Engineer: What surface does the binder cover on this target, the DUF5678 domain-containing protein from Methanobacteriaceae?

The target sequence is: MDENEEKACEIYQDLKKDYDGVEKVLMEKEDTFCIYADDDTLWKIFEDIEKGVKSIEFNAGANEAHYLRVIP

The starting nanobody is: QVQLVESGGALVQPGGSLRLSCAASGFDSSGYHNRWYRQAPGKEREWVAGIRPTGGRTKYEDSVKGRFTISRDDARNTVYLQMNSLKPEDTAVYYCAKYRAVLLLSPDSYWGQGTQVTVSS

Predicted complex (target, then binder):
């Protein structure tokens, strides 16, 4: 398992301690990560963490999976 | 100086109750995720309970559901763990942790030194 997959797994497992509806986490470049979940779960996470990260955006394109993109 | 201090650990009989406290000093911990973990001798530290910063939503490890209650008092900068119906398997050092955002990537995560809970047989 490469380093990004291991990081994503750690973030995913930790999020599950606080939130029920997290579907998956994927790493992007340089510690940026994406949290996939239903919209209700994404909004709860957004409210809880937005002030503790450098950047967070809710991506909800039509015909695409919805996610939060987080730069910590 | 930033500090988390757990207190309230004691020796109790099976079926007894304890309330643990986690007092924060040196920072305003409102807006943090709060968790309790425990570690028994020879075992890995395990998650016990958590409370989210917004709305006070709580989650519990299955073995403590219905017996333990996590709560927060932001005016006192303190988080509590009410433990009822204690069993010998609850014997452990209990730690509180506070995180601002998600996880191990958060520079603003803090841990206390722990408080010993012993449930006698």
């Amino acid at each position: 398992m490469d380093e990004n997959e291991e990081k994503a797994c750690e973030i995913y497992q930790d999020l599950k301690k606080d939130y029920d509806g997290v579907e998956k986490v994927l790493m992007e470049k340089e510690d940026t990560f994406c949290i996939y979940a239903d919209d209700d779960t994404l909004w709860k996470i957004f409210e809880d963490i937005e002030k503790g990260v450098k950047s967070i955006e809710f991506n909800a394109g039509a015909n695409e999976a919805h996610y939060l993109r987080v730069i910590p | 100086q930033v500090q988390l201090v757990e207190s309230g650990g004691a020796l109790v009989q099976p079926g007894g109750s304890l309330r643990l406290s986690c007092a924060a000093s040196g920072f305003d911990s409102s807006g943090y995720h709060n968790r309790w973990y425990r570690q028994a001798p020879g075992k890995e530290r395990e998650w016990v309970a958590g409370i989210r910063p917004t709305g006070g939503r709580t989650k519990y490890e299955d073995s403590v559901k219905g017996r333990f209650t996590i709560s927060r008092d932001d005016a006192r900068n303190t988080v509590y763990l009410q433990m009822n119906s204690l069993k010998p398997e609850d014997t452990a050092v209990y730690y509180c942790a506070k995180y601002r955002a998600v996880l191990l990537l958060s520079p603003d995560s803090y841990w206390g030194q722990g408080t010993q809970v012993t449930v006698s047989s």

Analyst: It covers two helical stretches and the loops after them. The target offers charged residues there, including Asp14, Lys17, Asp18, Asp20 and Asp48, beside nonpolar ones such as Ile11, Leu15, Phe33 and Ile49. Numbering runs sequentially along each chain, with no antibody scheme. Every structure and outcome here is computed, with no affinity measurement behind it.

Engineer: In the first round, what does V102Y do to affinity for the target?

Analyst: Nothing meaningful; predicted affinity holds steady. Val102, in the binder's CDR3, only grazes the target's Ile11, Leu15 and Phe33. Tyrosine rests against Phe33, but binder Leu105 loses that same partner, so the exchange may be even. The starting design remains the incumbent, our best so far.

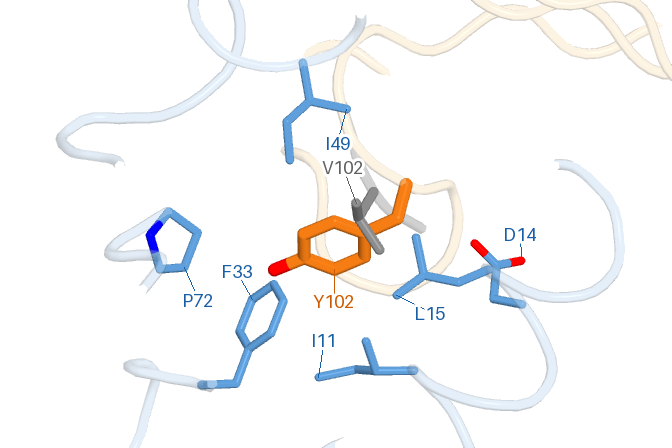
V102Y near target Ile11, Leu15 and Phe33, with the old side chain gray, the new one orange and target residues blue. These views use one predicted model apiece and draw its polar contacts as dashes; the description keeps to bonds found in a majority of the models.

Engineer: How does binding shift, if at all, with R35Y?

Analyst: It shifts sharply downward in the prediction. Arg35 in CDR1 forms salt bridges with target Asp14 and Asp18 and hydrogen-bonds to the Asp14 backbone. The variant has no reliable pose, plausibly because neutral tyrosine cannot replace a positive group between two carboxylates. Arg35 stays.

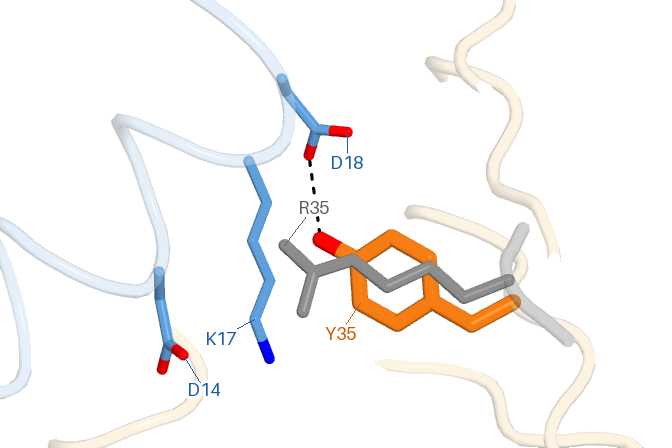
R35Y beside target Asp14, Lys17 and Asp18.

Engineer: Tell me whether R52T/T54V gains or loses affinity.

Analyst: It gains predicted affinity and becomes the incumbent. In CDR2, Thr52 keeps the contact with target Tyr19 but gives up arginine's salt bridge to Asp48, which binder Arg57 now takes over. Val54 loses threonine's side-chain hydrogen bond to target Asp48, keeps the backbone one, and lies against Glu47 and Asp48. The loop may fit better this way, though neither mutation can be credited alone.

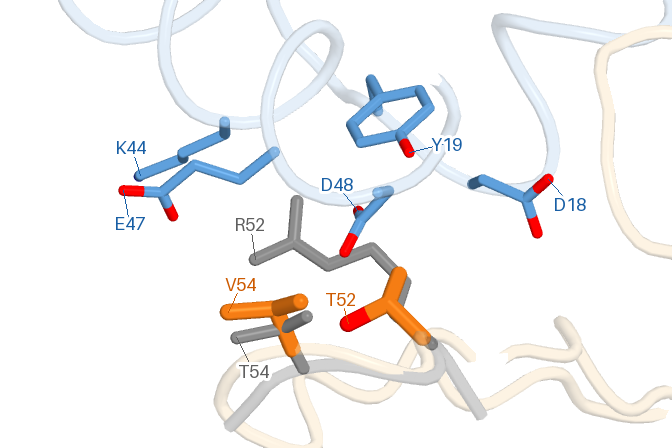
R52T/T54V with target Tyr19, Glu47 and Asp48.

Engineer: What does T52V do to the new incumbent?

Analyst: Computed affinity holds steady, so Thr52 stays. Valine touches target Asp18 and Asp48 as well as Tyr19, and some CDR3 contacts rearrange. The two side chains have similar shapes, and the tie suggests that the hydroxyl matters little here.

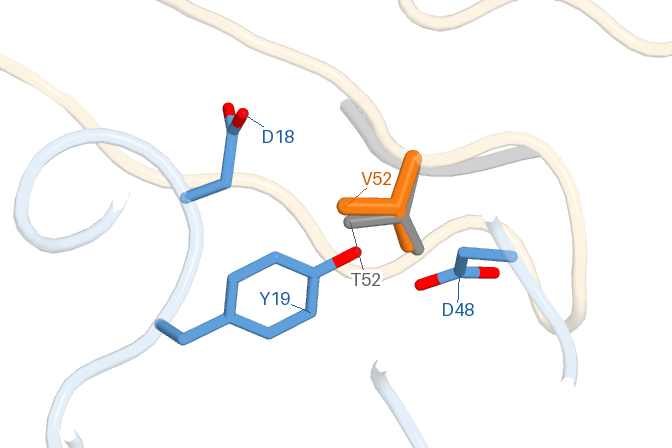
T52V among target Asp18, Tyr19 and Asp48.

Engineer: Can you tell me how binding shifts with R35K/R100D?

Analyst: Predicted binding drops steeply, and the pair is discarded. Binder Lys35 still bridges target Asp14 and Asp18, but lacks arginine's backbone hydrogen bond and its contact with Lys17. In CDR3, Arg100 lies against target Gly52, whereas Asp100 hardly reaches it and brings negative charge near target Asp48. Either change could be responsible.

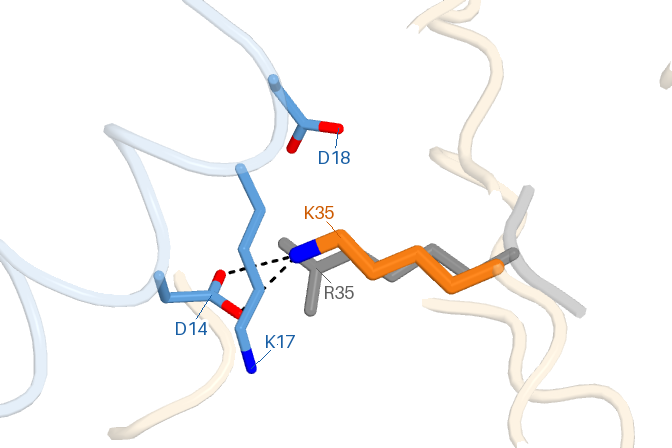
R35K facing target Asp14, Lys17 and Asp18.

Engineer: Does H33P/V102L gain or lose affinity?

Analyst: It loses a great deal of predicted affinity. In the incumbent, His33 of CDR1 hydrogen-bonds to target Tyr19 and touches Asp18 and Asp48, while binder Val102 meets target Ile11, Leu15 and Phe33. The variant cannot be placed with confidence. Proline cannot make histidine's bond and may distort the loop, but leucine's share is unknown. Neither is kept.

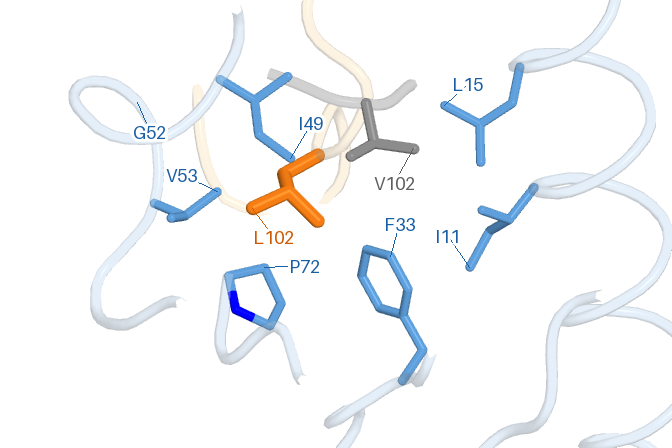
V102L, laid onto the earlier design's pose, near target Ile11, Leu15 and Phe33.

Engineer: What does V54K do to affinity?

Analyst: It lowers the modelled affinity. Lysine still touches target Glu47 but forms no salt bridge, and it loses valine's packing and backbone hydrogen bond with Asp48. A close fit seems more useful at this spot than a positive charge near acids. The binder keeps Val54.

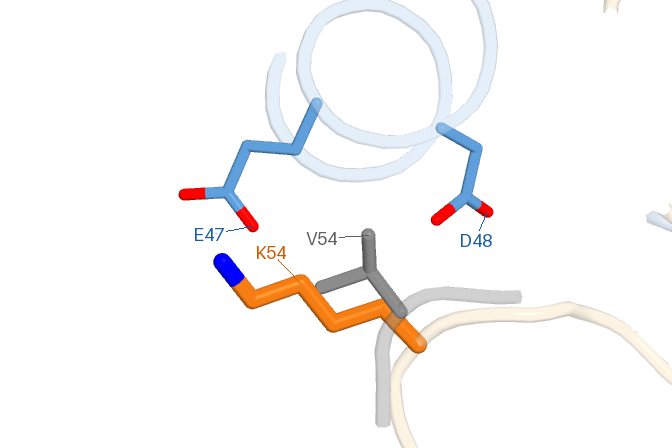
V54K next to target Glu47 and Asp48.

Engineer: Does binding shift with V102I?

Analyst: It doesn't shift appreciably in the prediction, so the incumbent stands. Isoleucine retains target Leu15 and Phe33 but loses Ile11, while neighbouring binder residues gain some contacts and shed others. One extra carbon apparently reaches nothing new.

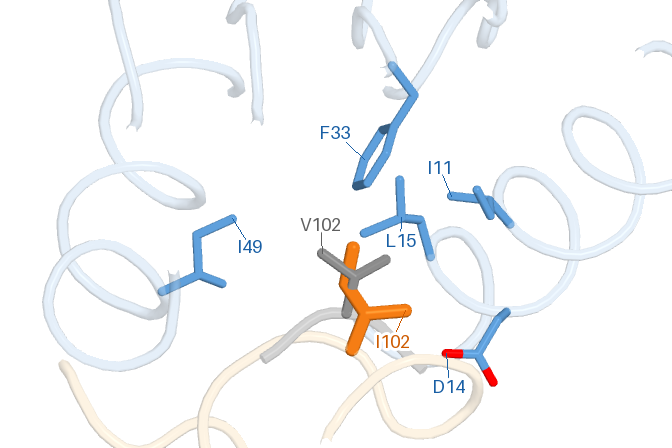
V102I near target Ile11, Leu15 and Phe33.

Engineer: Tell me whether V102F gains or loses.

Analyst: It gains predicted affinity and is carried forward. Phenylalanine also leaves target Ile11 and keeps Leu15 and Phe33, but extends to Ile35, Ile49, Val53 and Val70. The ring seems to fill a hydrophobic pocket that valine and isoleucine only border. Tyrosine brings no such gain in the starting design, perhaps because its hydroxyl is costly to bury.

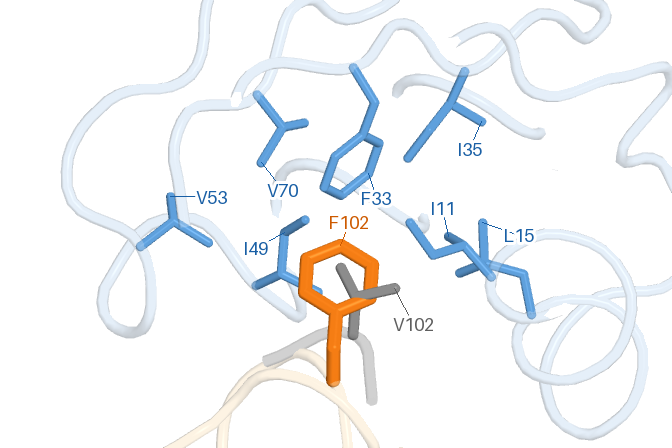
V102F among target Leu15, Phe33, Ile35, Ile49, Val53 and Val70.

Engineer: What does H33R/T52M/A101T do to affinity?

Analyst: It lowers computed affinity greatly, and none of it is kept. Binder Arg33 gains a salt bridge to target Asp18 but loses histidine's hold on Tyr19 and Asp48. Binder Met52 also leaves Tyr19, for Asp18 and Asp48, and Thr101 in CDR3 lacks alanine's contact with target Ile49. Letting go of Tyr19 may be costly, although the three effects cannot be separated.

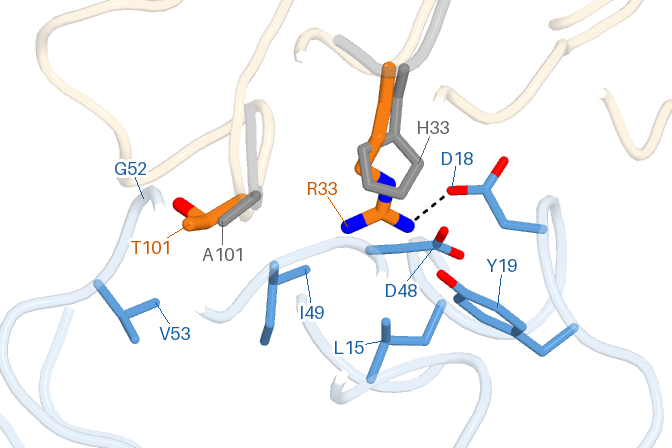
H33R/A101T with target Asp18, Tyr19, Asp48 and Ile49.

Engineer: How does binding shift, if at all, with H33I/L105F/S106L?

Analyst: It shifts far downward in the prediction, leaving the incumbent in place. Binder Ile33 cannot make the hydrogen bond to target Tyr19. In CDR3, Phe105 keeps target Ile11 but loses Phe33 and Pro72, and position 106 has no lasting contact before or after. Each round so far that replaces His33 fares badly, which implicates it without isolating it.

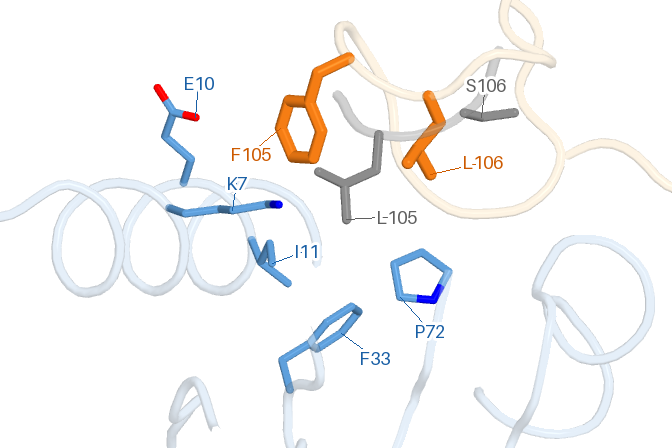
L105F/S106L near target Ile11, Phe33 and Pro72.

Engineer: Does K59N/Y99F/P107R gain or lose affinity?

Analyst: It gains modelled affinity and becomes the incumbent. In CDR2, Lys59 has a salt bridge to target Asp20 and a hydrogen bond to the Lys16 backbone; Asn59 instead hydrogen-bonds to Asp20 and the Lys17 backbone. In CDR3, Phe99 gives up tyrosine's bond to target Asp18, while Arg107 bonds to the backbone of target Gly52, where proline has no stable contact. The new bonds may outweigh the lost ones, but the credit belongs to the set.

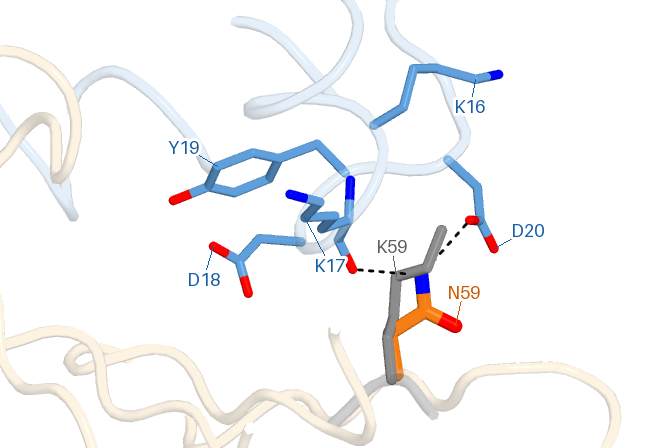
K59N beside target Lys16, Lys17 and Asp20.

Engineer: What does L105F/R107P do to affinity?

Analyst: It lowers predicted affinity and is set aside. Binder Leu105 now touches only target Pro72, and phenylalanine adds Ile11 and Phe33. Proline, however, removes the binder's hydrogen bond to target Gly52. That bond may be worth more than the added packing, or the larger ring may have a cost of its own.

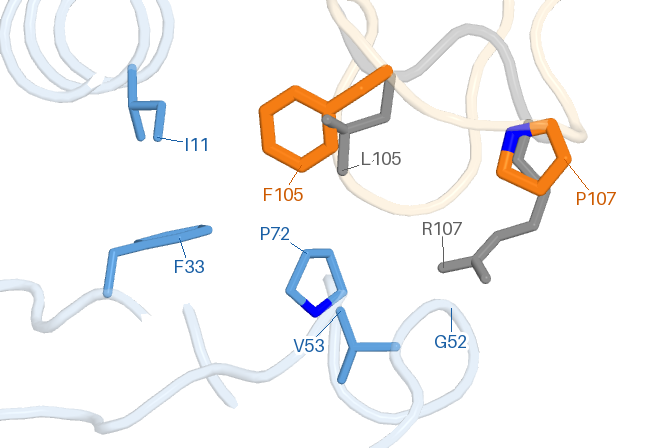
L105F/R107P with target Ile11, Phe33, Gly52 and Pro72.

Engineer: Can you tell me how binding shifts with S109T?

Analyst: No real shift is predicted. Neither side chain at this CDR3 position stays in contact with the target, so the extra methyl probably has nothing to act on. Ser109 remains.

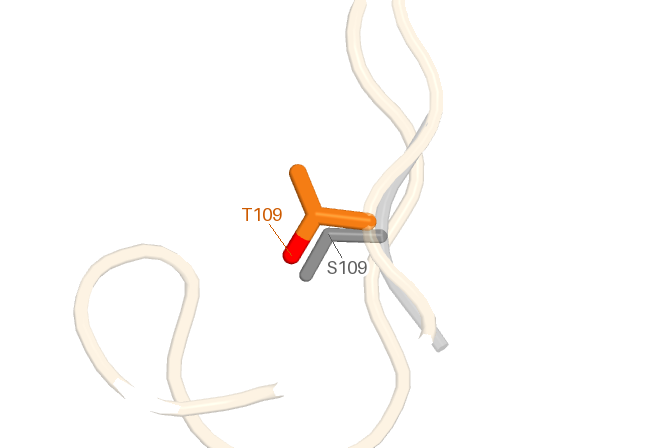
S109T, with no target residue close enough to be drawn.

Engineer: Tell me whether V54T/R100P/L104I gains or loses.

Analyst: It loses computed affinity, so the incumbent stands. Binder Thr54 regains a hydrogen bond to target Asp48 at the expense of valine's packing. Binder Pro100 still meets target Gly52, and binder Ile104 adds target Ile11 to Glu10 and Asp14. These contacts don't clearly explain the loss, though it fits a preference for valine at 54.

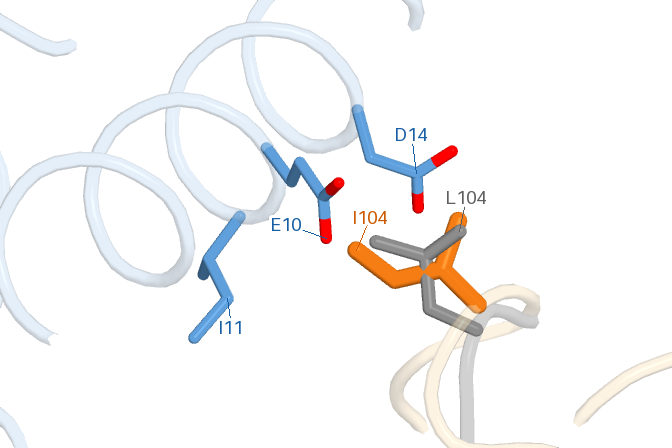
L104I alongside target Glu10, Ile11 and Asp14.

Engineer: What does R57K do to affinity?

Analyst: Nothing meaningful is predicted. Binder Arg57 forms a salt bridge with target Asp48 but also lies against the like-charged Lys44. Lysine leaves both and only brushes target Asp18 and Asp20. Losing an attraction and a repulsion together may cancel out. Arg57 stays, though its bridge looks dispensable.

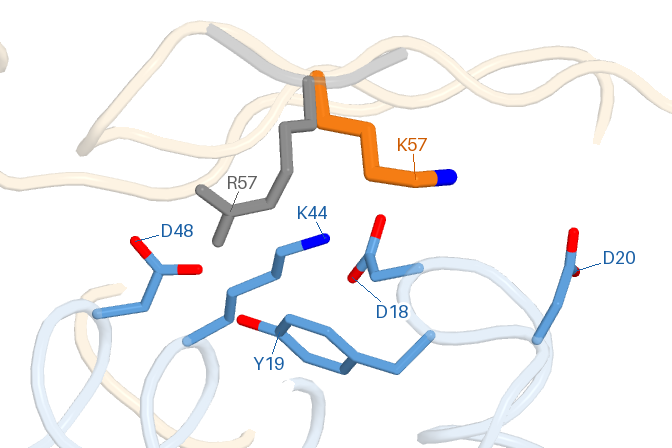
R57K with target Asp18, Asp20, Lys44 and Asp48.

Engineer: Does binding shift with R100K?

Analyst: Modelled binding stays about level, and the binder keeps Arg100. Both long, positive side chains rest against target Gly52, so this contact does not appear to need arginine's guanidinium group.

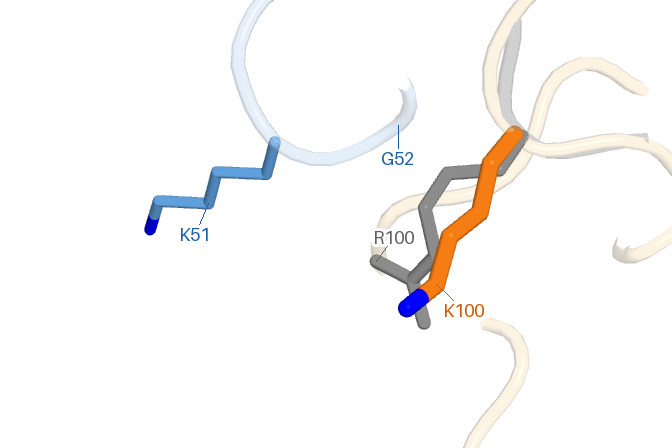
R100K near target Lys51 and Gly52.

Engineer: Does F99H/F102D gain or lose affinity?

Analyst: It loses heavily in the prediction, has no trustworthy pose and is dropped. Binder Phe99 only skims target Asp18, whereas Phe102 sits among the target's Leu15, Phe33, Ile49, Val53 and Val70. Replacing that ring with a carboxylate is the likelier cause, since burying a charge in nonpolar surroundings is expensive, but histidine may contribute.

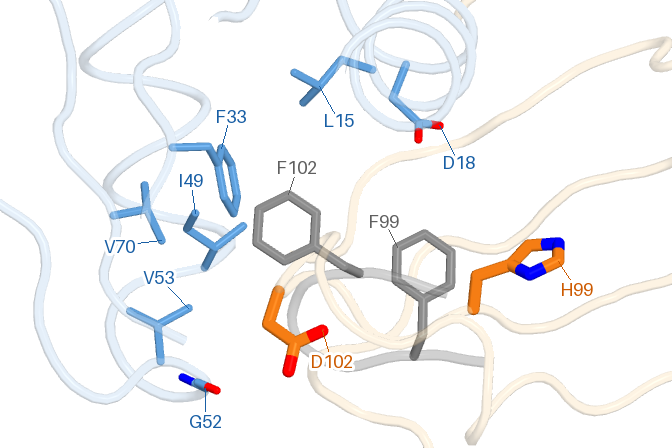
F99H/F102D with target Leu15, Asp18, Phe33, Ile49 and Val70.

Engineer: What does N59K/L105F/R107P do to affinity?

Analyst: It lowers predicted affinity. Binder Lys59 recovers its salt bridge to target Asp20, and Phe105 trades target Pro72 for Ile11 and Phe33. The bond to target Gly52 goes, as does binder Phe102's contact with target Val70. L105F/R107P thus falls short with either residue at 59, and restoring lysine does not rescue it.

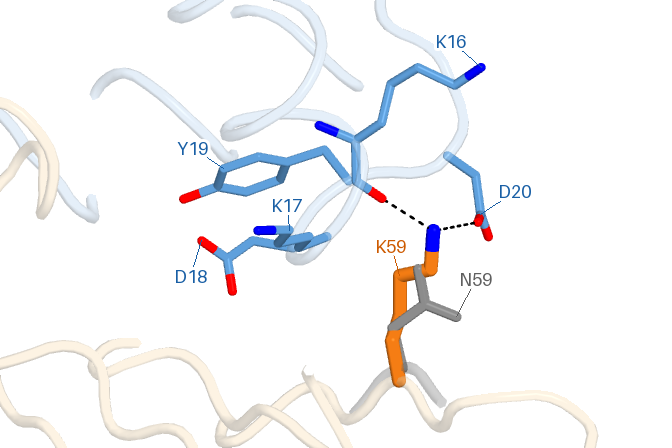
N59K beside target Lys16, Lys17 and Asp20.

Engineer: Which design comes out best overall?

Analyst: The incumbent, carrying R52T/T54V/K59N/Y99F/V102F/P107R. It is predicted to bind far better than the start, with a confidently modelled interface.

Its sequence is: QVQLVESGGALVQPGGSLRLSCAASGFDSSGYHNRWYRQAPGKEREWVAGITPVGGRTNYEDSVKGRFTISRDDARNTVYLQMNSLKPEDTAVYYCAKFRAFLLLSRDSYWGQGTQVTVSS

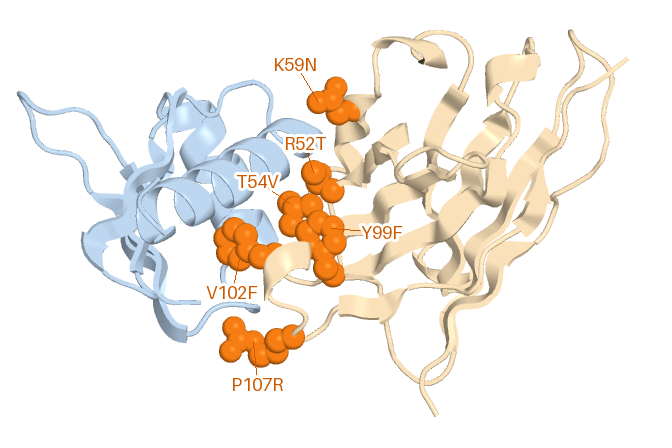
The whole final complex, with the target pale blue, the binder pale orange and side chains that differ from the start as orange spheres.

Engineer: So what does this target want from a binder?

Analyst: The predictions favor phenylalanine at binder position 102, in the pocket lined by target Leu15, Phe33, Ile49, Val53 and Val70. They favor arginine at 35, between target Asp14 and Asp18, and a compact valine at 54, against target Glu47 and Asp48. Each of those choices has support from a single mutation.

Combined mutations give less direct support to binder His33 for bonding to target Tyr19, a small branched residue at 52, Asn59 by target Asp20, and Arg107 for reaching the backbone of target Gly52. Binder positions 57, 100 and 109 tolerate conservative swaps.

The predictions argue against tyrosine at 35 and lysine at 54 and, less certainly, against replacing His33, putting aspartate at 100 or 102, or enlarging Leu105 to phenylalanine. They favor shape and well-placed polar groups over simply adding positive charge near the target's acids.